# Reading a nanobody interface on the tail completion protein gp17

A proline on a short helical stretch is the landmark of this site on gp17, a tail completion protein from Sphingomonas. Acidic residues precede it, and a strand carrying an arginine and a phenylalanine follows. The binder is a 118-residue nanobody. All structures and binding outcomes here are computational predictions, not experimental measurements.

Target sequence: MSAGNWLVASVMAHLDENPALAPLRLFDFVPSRFSYPWAHVEDASLSAIDGAGVRGRVGTLAIQCRDAGERPTRLRTLVARLEEQMEALDPDLGEGWRLGGCALAGSRIVRGKDEWVARSVWAVRVFRVN

Starting nanobody: QVQLVETGGGLVQAGGSLRLSCATSGFTFSRYIAGWYRQAPGKERELVASIARKGSTYYADSVKGRFTISRDNAKNTISLEMNSLKPDDTAVYYCNINNRTSPDGQNWGQGTQVTVSS

The two are predicted to dock like this:
């Protein structure tokens, strides 16, 4: 698995165990069947920054959350909990990849067609010692 | 077939206690996050308490310290112990199970009425 795949798998497992997110459905793909509210952990977008004896990757990870309703009240609460949970992500990602940094780079909620869409973007750095 | 059956609702005076129970069957209970939700007339359904597969819990601020959620994986049951009940706790209470990484993993009970009189 790539560094990005380990990162996404770690985020999925981490969010899945949080009881404060109990209503939220979680996918690492766009589902054809779902119930609101639901989230999609997108594939990471990473570039290499390798050095002597170290493999590095830097870039972004985005998480979309979606909800129905006239107001995005529930979605706002879930996004706040999700963003807080991301700060406690285990840096050991798998196959020697470690999280070097994970910081919220942007967060917004917009009205889409018949739903509310939140997108949180995370600046991430990961590395593996060769 | 997946089934969730709530029991234990009823009429109680303010300050009283109730214990809700949710019997589940037809699935592998230990794979699910479980919760109790409530819906008062004219309001949206809200999360009251939840419990993760490994036992960590969440409580809404309005019930924290008064309600206790528990699960018994051997008996496939979810319980909500409600103490110091207030009229604002009046609602239909729903049991929910959620395997949130599966498209078909969310199921609801039919609900049980809790009415708290002043």
């Amino acid at each position: 698995m790539s560094a990005g795949n380990w990162l996404v798998a770690s985020v999925m497992a981490h969010l899945d165990e949080n009881p404060a997110l109990a209503p939220l459905r979680l996918f690492d793909f766009v589902p054809s069947r779902f119930s609101y509210p639901w989230a999609h952990v997108e594939d990471a977008s990473l570039s290499a920054i390798d050095g002597a004896g170290v493999r590095g990757r830097v870039g972004t990870l985005a998480i979309q959350c979606r909800d129905a309703g006239e107001r995005p009240t529930r979605l706002r609460t879930l996004v706040a909990r999700l963003e807080e949970q991301m700060e406690a992500l285990d840096p050991d990602l798998g196959e020697g990849w470690r999280l070097g940094g994970c910081a919220l780079a942007g967060s917004r909620i917009v009205r889409g067609k018949d739903e509310w869409v939140a997108r949180s973007v995370w600046a991430v750095r990961v590395f593996r010692v060769n | 077939q997946v089934q969730l059956v709530e029991t234990g609702g009823g009429l109680v005076q303010a300050g009283g206690s109730l214990r809700l129970s949710c019997a589940t069957s037809g699935f592998t209970f230990s794979r699910y996050i479980a919760g109790w939700y409530r819906q008062a007339p004219g309001k949206e359904r809200e999360l009251v308490a939840s419990i993760a597969r490994k036992g960590s819990t969440y409580y809404a601020d309005s019930v924290k310290g008064r309600f206790t959620i528990s699960r018994d994986n051997a008996k496939n049951t979810i319980s909500l112990e409600m103490n110091s009940l207030k009229p604002d706790d009046t609602a239909v209470y729903y049991c929910n199970i959620n395997n949130r990484t599966s498209p078909d993993g969310q199921n609801w009970g039919q609900g049980t009425q809790v009415t708290v009189s002043s």

Numbering is sequential along each chain, with no antibody scheme applied. Initially, the binder's CDR2 covers that proline, Pro19, its framework meets target Pro23, and its CDR3 runs along target Arg25 to Phe27. Each round is compared with the baseline, the best design so far.

## Round 1: Y58W

Y58W scores level with the baseline, which stays as it is. In CDR2, Tyr58 lies against target Pro19, Ala20 and Arg81 and hydrogen-bonds to the arginine. Tryptophan keeps the packing without the bond, suggesting that an aromatic face matters more than the hydroxyl.

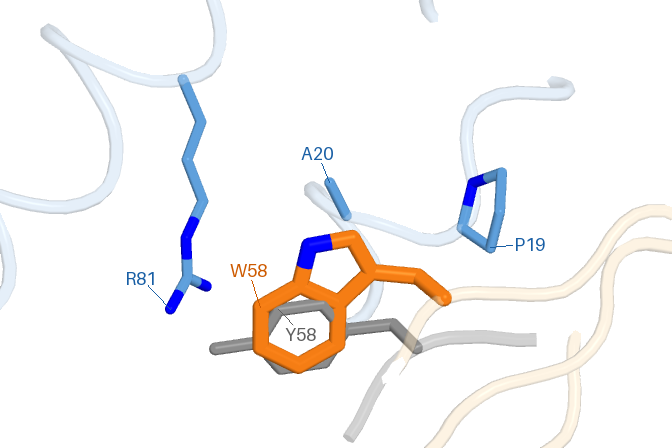
Y58W beside Pro19, Ala20 and Arg81, with the old side chain gray, the new one orange and target residues blue. Throughout, dashed lines are the polar contacts of just the one model drawn; the text counts only contacts that most of the models share.

## Round 2: T101D

T101D outperforms the baseline in silico and is carried forward. Thr101 in CDR3 only grazes target Met12, Asp16, Leu26 and Phe27, and aspartate makes no lasting contact. Nearby, the hydrogen bond to target Arg25 passes from binder Asn98 to Asn96, and binder Arg53 loses its salt bridge to Asp16. The benefit may be indirect, through loop shape.

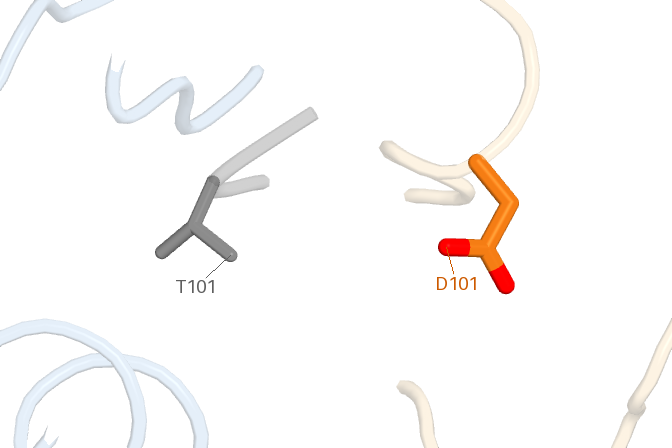
T101D, with the old binder laid onto the new pose and no target residue near enough to draw.

## Round 3: P103D

The calculation favors P103D, so it joins T101D in the baseline. Pro103 in CDR3 skims target Pro31 and Arg33, whereas aspartate rests on Pro31 and hydrogen-bonds to the side chain and backbone of target Ser32. Either these bonds or release from proline's rigidity could account for the gain.

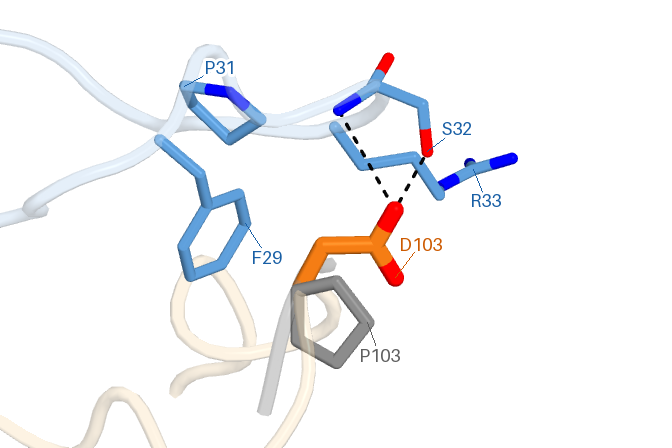
P103D with target Phe29, Pro31, Ser32 and Arg33.

## Round 4: I97D

I97D scores above the baseline and is kept along with T101D and P103D. The backbone of CDR3's Ile97 hydrogen-bonds to target Arg25, which Asp97 only brushes. Binder Asn107 gains a hydrogen bond to target Arg33, while Asn98 loses one to the Leu24 backbone. Extra negative charge may suit this arginine-bearing surface, but the contacts offer no clear explanation.

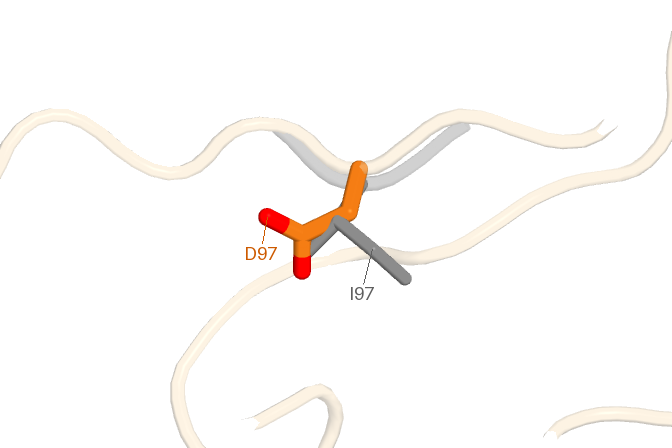
I97D, with no target residue close enough to be drawn.

## Round 5: N98Y

N98Y is strongly disfavored by the calculation. Asn98 in CDR3 hydrogen-bonds to the backbone of target Ala22. Tyrosine instead lies against Arg25 and Phe27 and bonds to the Leu26 backbone, and binder Asn107 lets go of target Arg33. The new contacts apparently cannot replace a compact polar anchor.

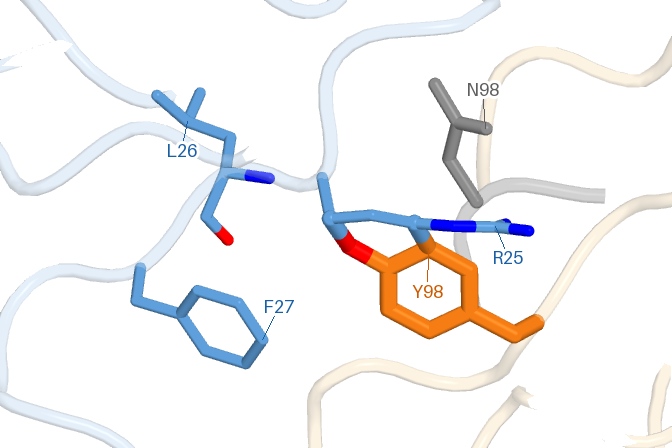
N98Y near target Arg25, Leu26 and Phe27, with the old binder laid onto the new pose.

## Round 6: N98F

N98F also scores far below the baseline. Phenylalanine contacts target Ala22, Pro23 and Arg25, but its ring cannot supply asparagine's hydrogen bond. Framework Tyr37 loses its hold on Ala22 and Pro23, and binder Ser56 leaves Pro19, as though the bulk displaces neighboring parts of the interface.

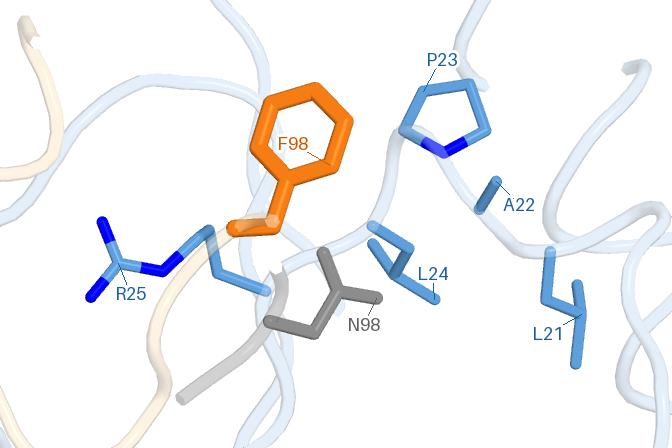
N98F beside the target stretch from Leu21 to Arg25.

## Round 7: S50D

With S50D, the nanobody is much less likely to bind, by the model. Ser50 in CDR2 sits against target Pro19 and hydrogen-bonds to its backbone. The variant has no reliable pose to inspect, but a carboxylate would normally be unable to donate that bond and would be costly to bury.

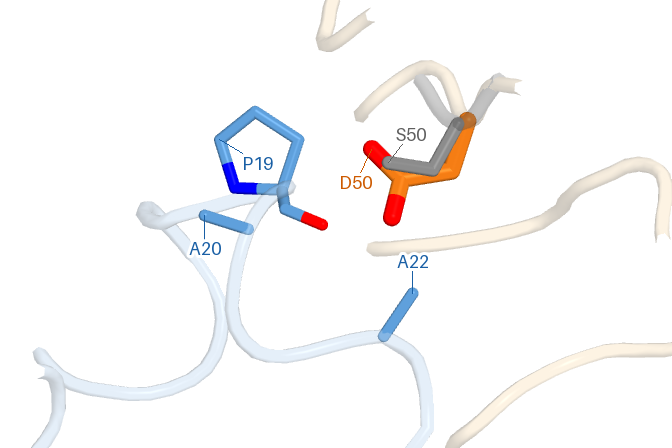
S50D laid onto the earlier design's pose, by target Pro19, Ala20 and Ala22.

## Round 8: N98G

N98G underperforms in silico, though less severely than the aromatic replacements. Glycine gives up the bond to target Ala22 and scarcely reaches Arg25, and binder Asn107 again releases target Arg33. Since removing the side chain also costs something, asparagine seems to contribute more than small size.

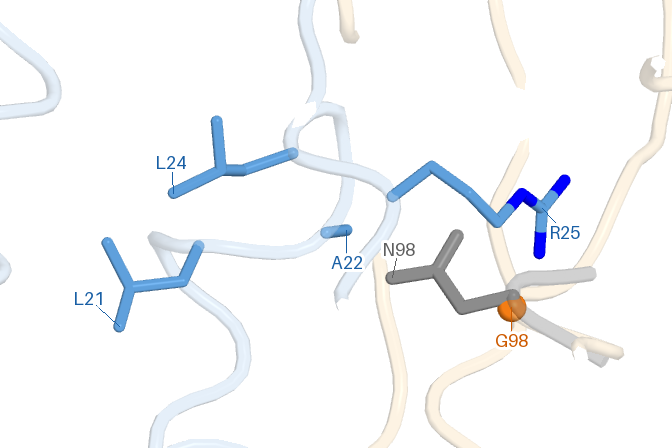
N98G with target Leu21, Ala22, Leu24 and Arg25.

## Round 9: D103Q

D103Q scores about the same as the baseline, so aspartate stays. In the current pose, Asp103 leans on target Arg33, and glutamine makes only glancing contact there. Negative charge therefore looks dispensable, hinting that the gain in round 3 came from removing proline.

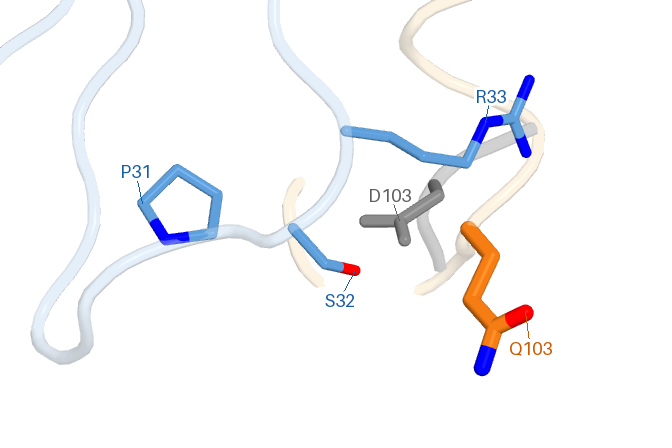
D103Q near target Pro31, Ser32 and Arg33.

## Round 10: A52E

A52E is expected to hurt binding badly. Ala52 in CDR2 fits against target Glu17 and Pro19, and with glutamate the model cannot place the binder confidently. A longer, acidic side chain plausibly both crowds the proline and repels target Asp16 and Glu17.

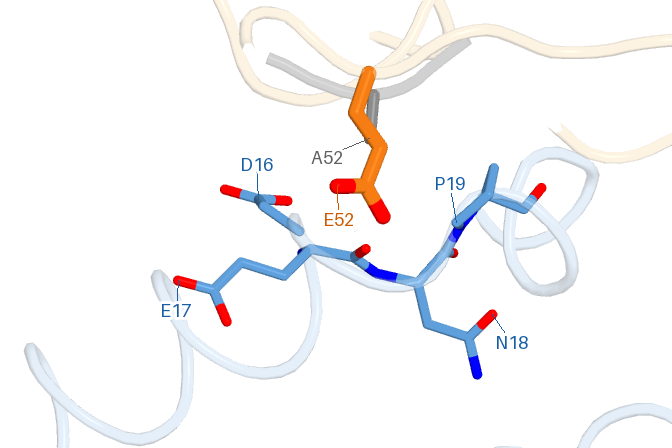
A52E laid onto the earlier design's pose, beside target Asp16 through Pro19.

## Round 11: I33K

The calculation heavily disfavors I33K. The binder's Ile33, in CDR1, spans target Asp16, Pro19 and Ala22, while the lysine variant yields no dependable pose. Despite the nearby acid, a flexible charged chain seems a poor substitute for a branched hydrophobic one.

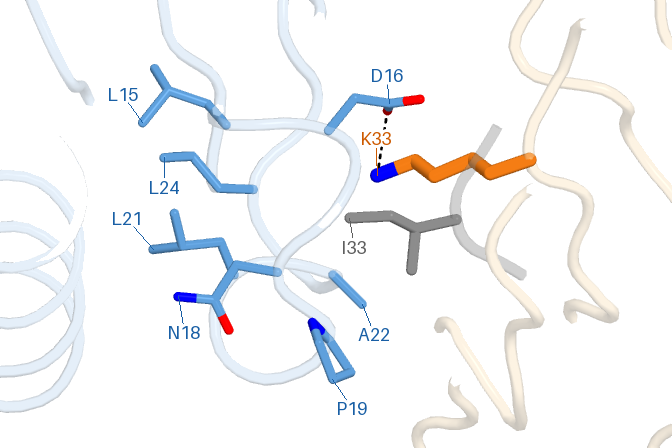
I33K with nearby target residues, including Asp16, Pro19 and Ala22.

## Round 12: Y58L

Y58L scores below the baseline. Leucine retains tyrosine's contacts with target Pro19 and Ala20 but loses Arg81 altogether. Tryptophan kept that packing and held level, so a ring broad enough to reach the arginine is probably the useful feature.

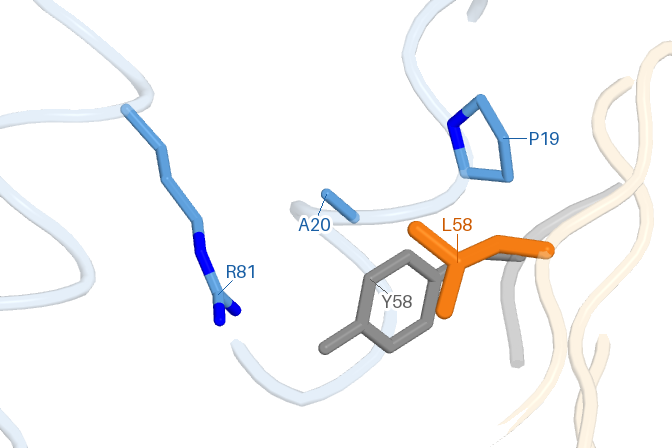
Y58L with target Pro19, Ala20 and Arg81.

## Round 13: Y32R

Y32R underperforms in silico by a wide margin. At this CDR1 position, both tyrosine and arginine make only marginal contact with target Asp16, which explains little. Binder Asn98, however, switches from the Ala22 backbone to Asp16, and Arg100 leaves target Phe27. The tyrosine may help hold CDR3 in position.

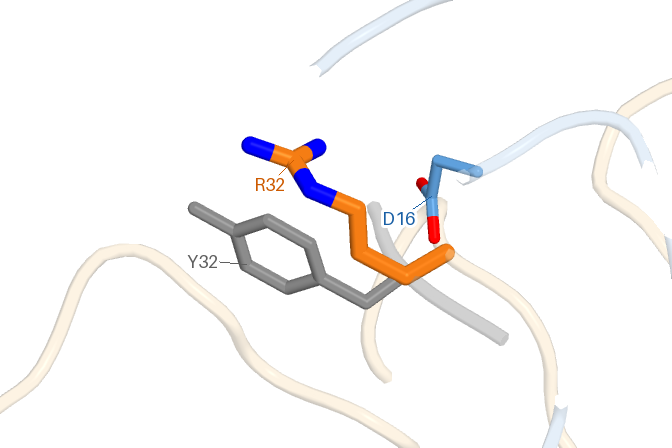
Y32R next to target Asp16.

## Round 14: D103Y

The calculation has no real preference for D103Y, and the baseline stands. Tyrosine keeps the contact with target Arg33 and adds Phe34. Binder Asn98 moves its backbone partner from Ala22 to Leu24, and Asn107 loses its bond to target Arg33, so that last bond appears optional.

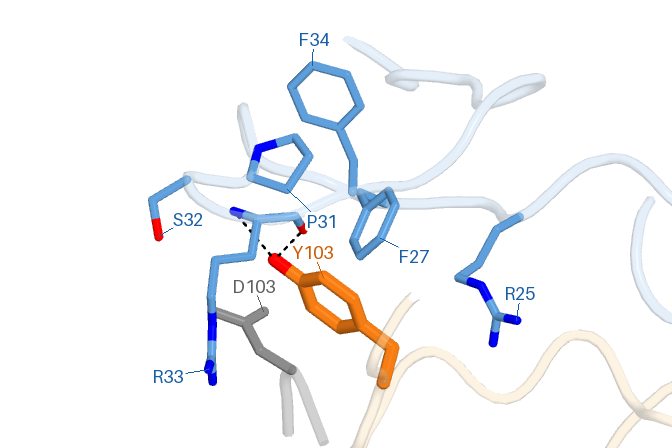
D103Y among target Arg25, Phe27 and Pro31 through Phe34.

## Round 15: N98L

N98L makes binding far less likely, by the model. Leucine touches target Ala22, Pro23 and Arg25, but the hydrogen bond to Ala22 is gone, and binder Ser50 no longer packs against Pro19. Leucine is close to asparagine in size, which points to the polar amide as the missing ingredient.

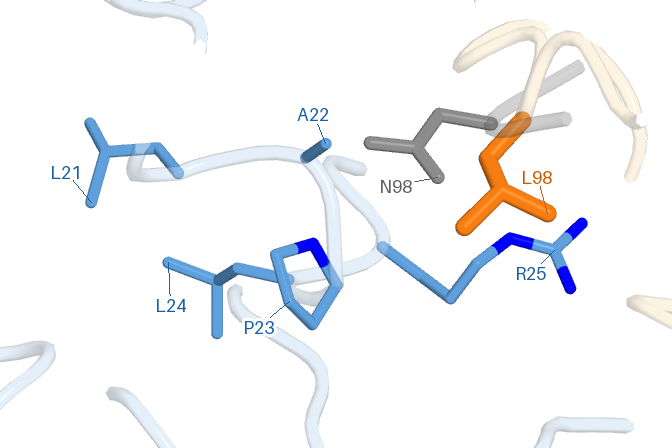
N98L alongside target Leu21 through Arg25.

## Round 16: I33P

I33P is disfavored by the calculation. Proline keeps isoleucine's contact with target Asp16 but loses Pro19 and Ala22, and framework Leu47 also comes off Ala22. The ring is likely too short to fill the space, and it may constrain CDR1 as well.

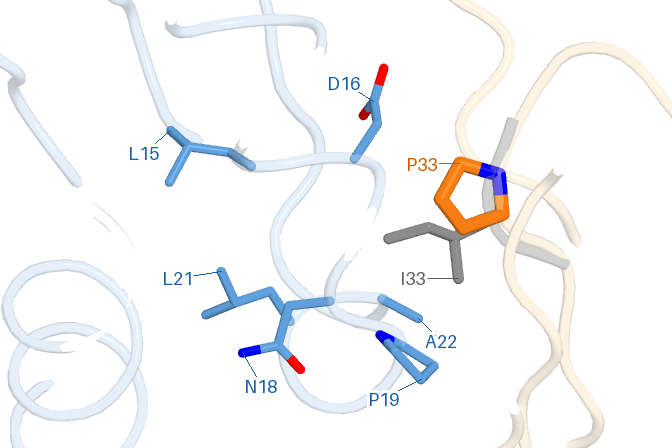
I33P facing target residues that include Asp16, Pro19 and Ala22.

## Round 17: I33R

I33R scores far below the baseline. The new arginine forms a salt bridge with target Asp16, contacts Leu21 and Ala22, and hydrogen-bonds to the Leu24 backbone. Yet both this position and binder Ala52 lose Pro19, and Asn98 loses its bond to Ala22. Coverage of the proline seems worth more than the added polar contacts.

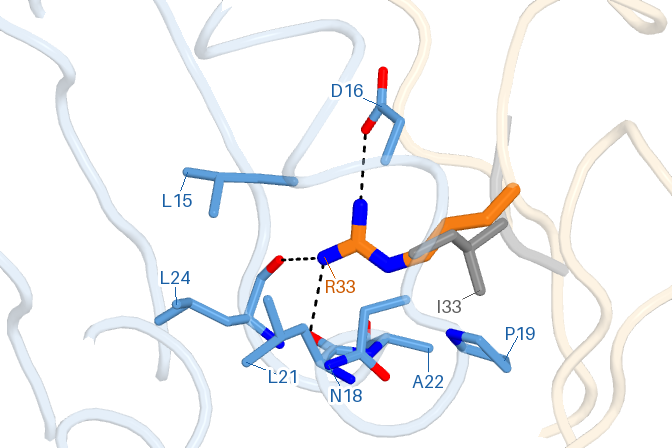
I33R amid target residues including Asp16, Pro19, Leu21, Ala22 and Leu24.

## Round 18: A52Y

A52Y is expected to hurt binding severely. Alanine's close fit against target Glu17 and Pro19 gives way to a variant with no trustworthy pose. Neutral tyrosine fares as poorly as charged glutamate, so lack of room is the simplest inference.

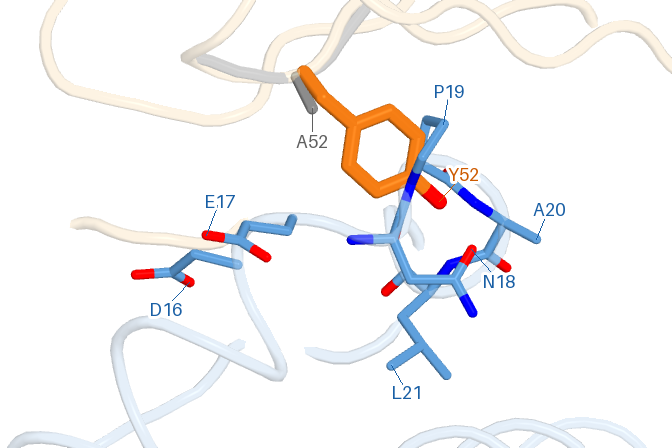
A52Y laid onto the earlier design's pose, near target Asp16 through Leu21.

## What this target wants from a binder

The best design is I97D+T101D+P103D. It scores far above the starting nanobody, and its predicted interface is confident.

Final nanobody: QVQLVETGGGLVQAGGSLRLSCATSGFTFSRYIAGWYRQAPGKERELVASIARKGSTYYADSVKGRFTISRDNAKNTISLEMNSLKPDDTAVYYCNDNNRDSDDGQNWGQGTQVTVSS

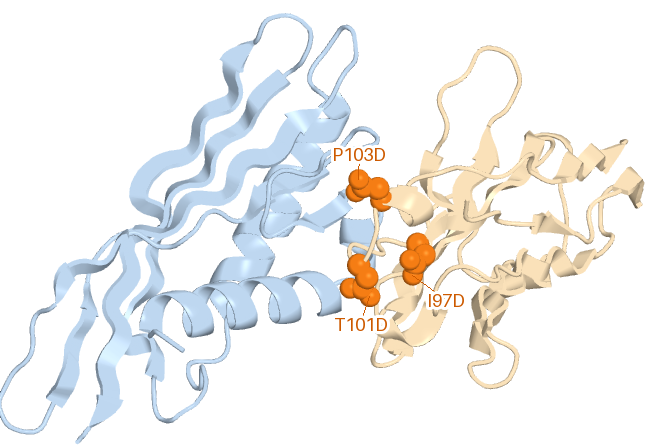
The final complex, with the target pale blue, the binder pale orange and the side chains that differ from the start as orange spheres.

The predictions favor a close fit around target Pro19 and Ala22. On the binder, that means branched, hydrophobic isoleucine at 33, small serine and alanine at 50 and 52, and an aromatic ring at 58 that reaches Arg81. Position 98 favors asparagine, which can bond to the target backbone, and position 32 favors tyrosine over arginine.

Other modelled contacts were never tested by substitution. Framework Tyr37 and Leu47 cover target Ala22 and Pro23, while binder Lys54 and Arg100 pair with Glu17 and Asp16.

The predicted gains come from aspartates in CDR3 that make little direct contact in the final pose, and position 103 also accepts glutamine or tyrosine. The calculations argue against charge at 33 or 50, proline at 33, bulk at 52, leucine at 58, and glycine or a large hydrophobic side chain at 98, even when a substitution brings new contacts.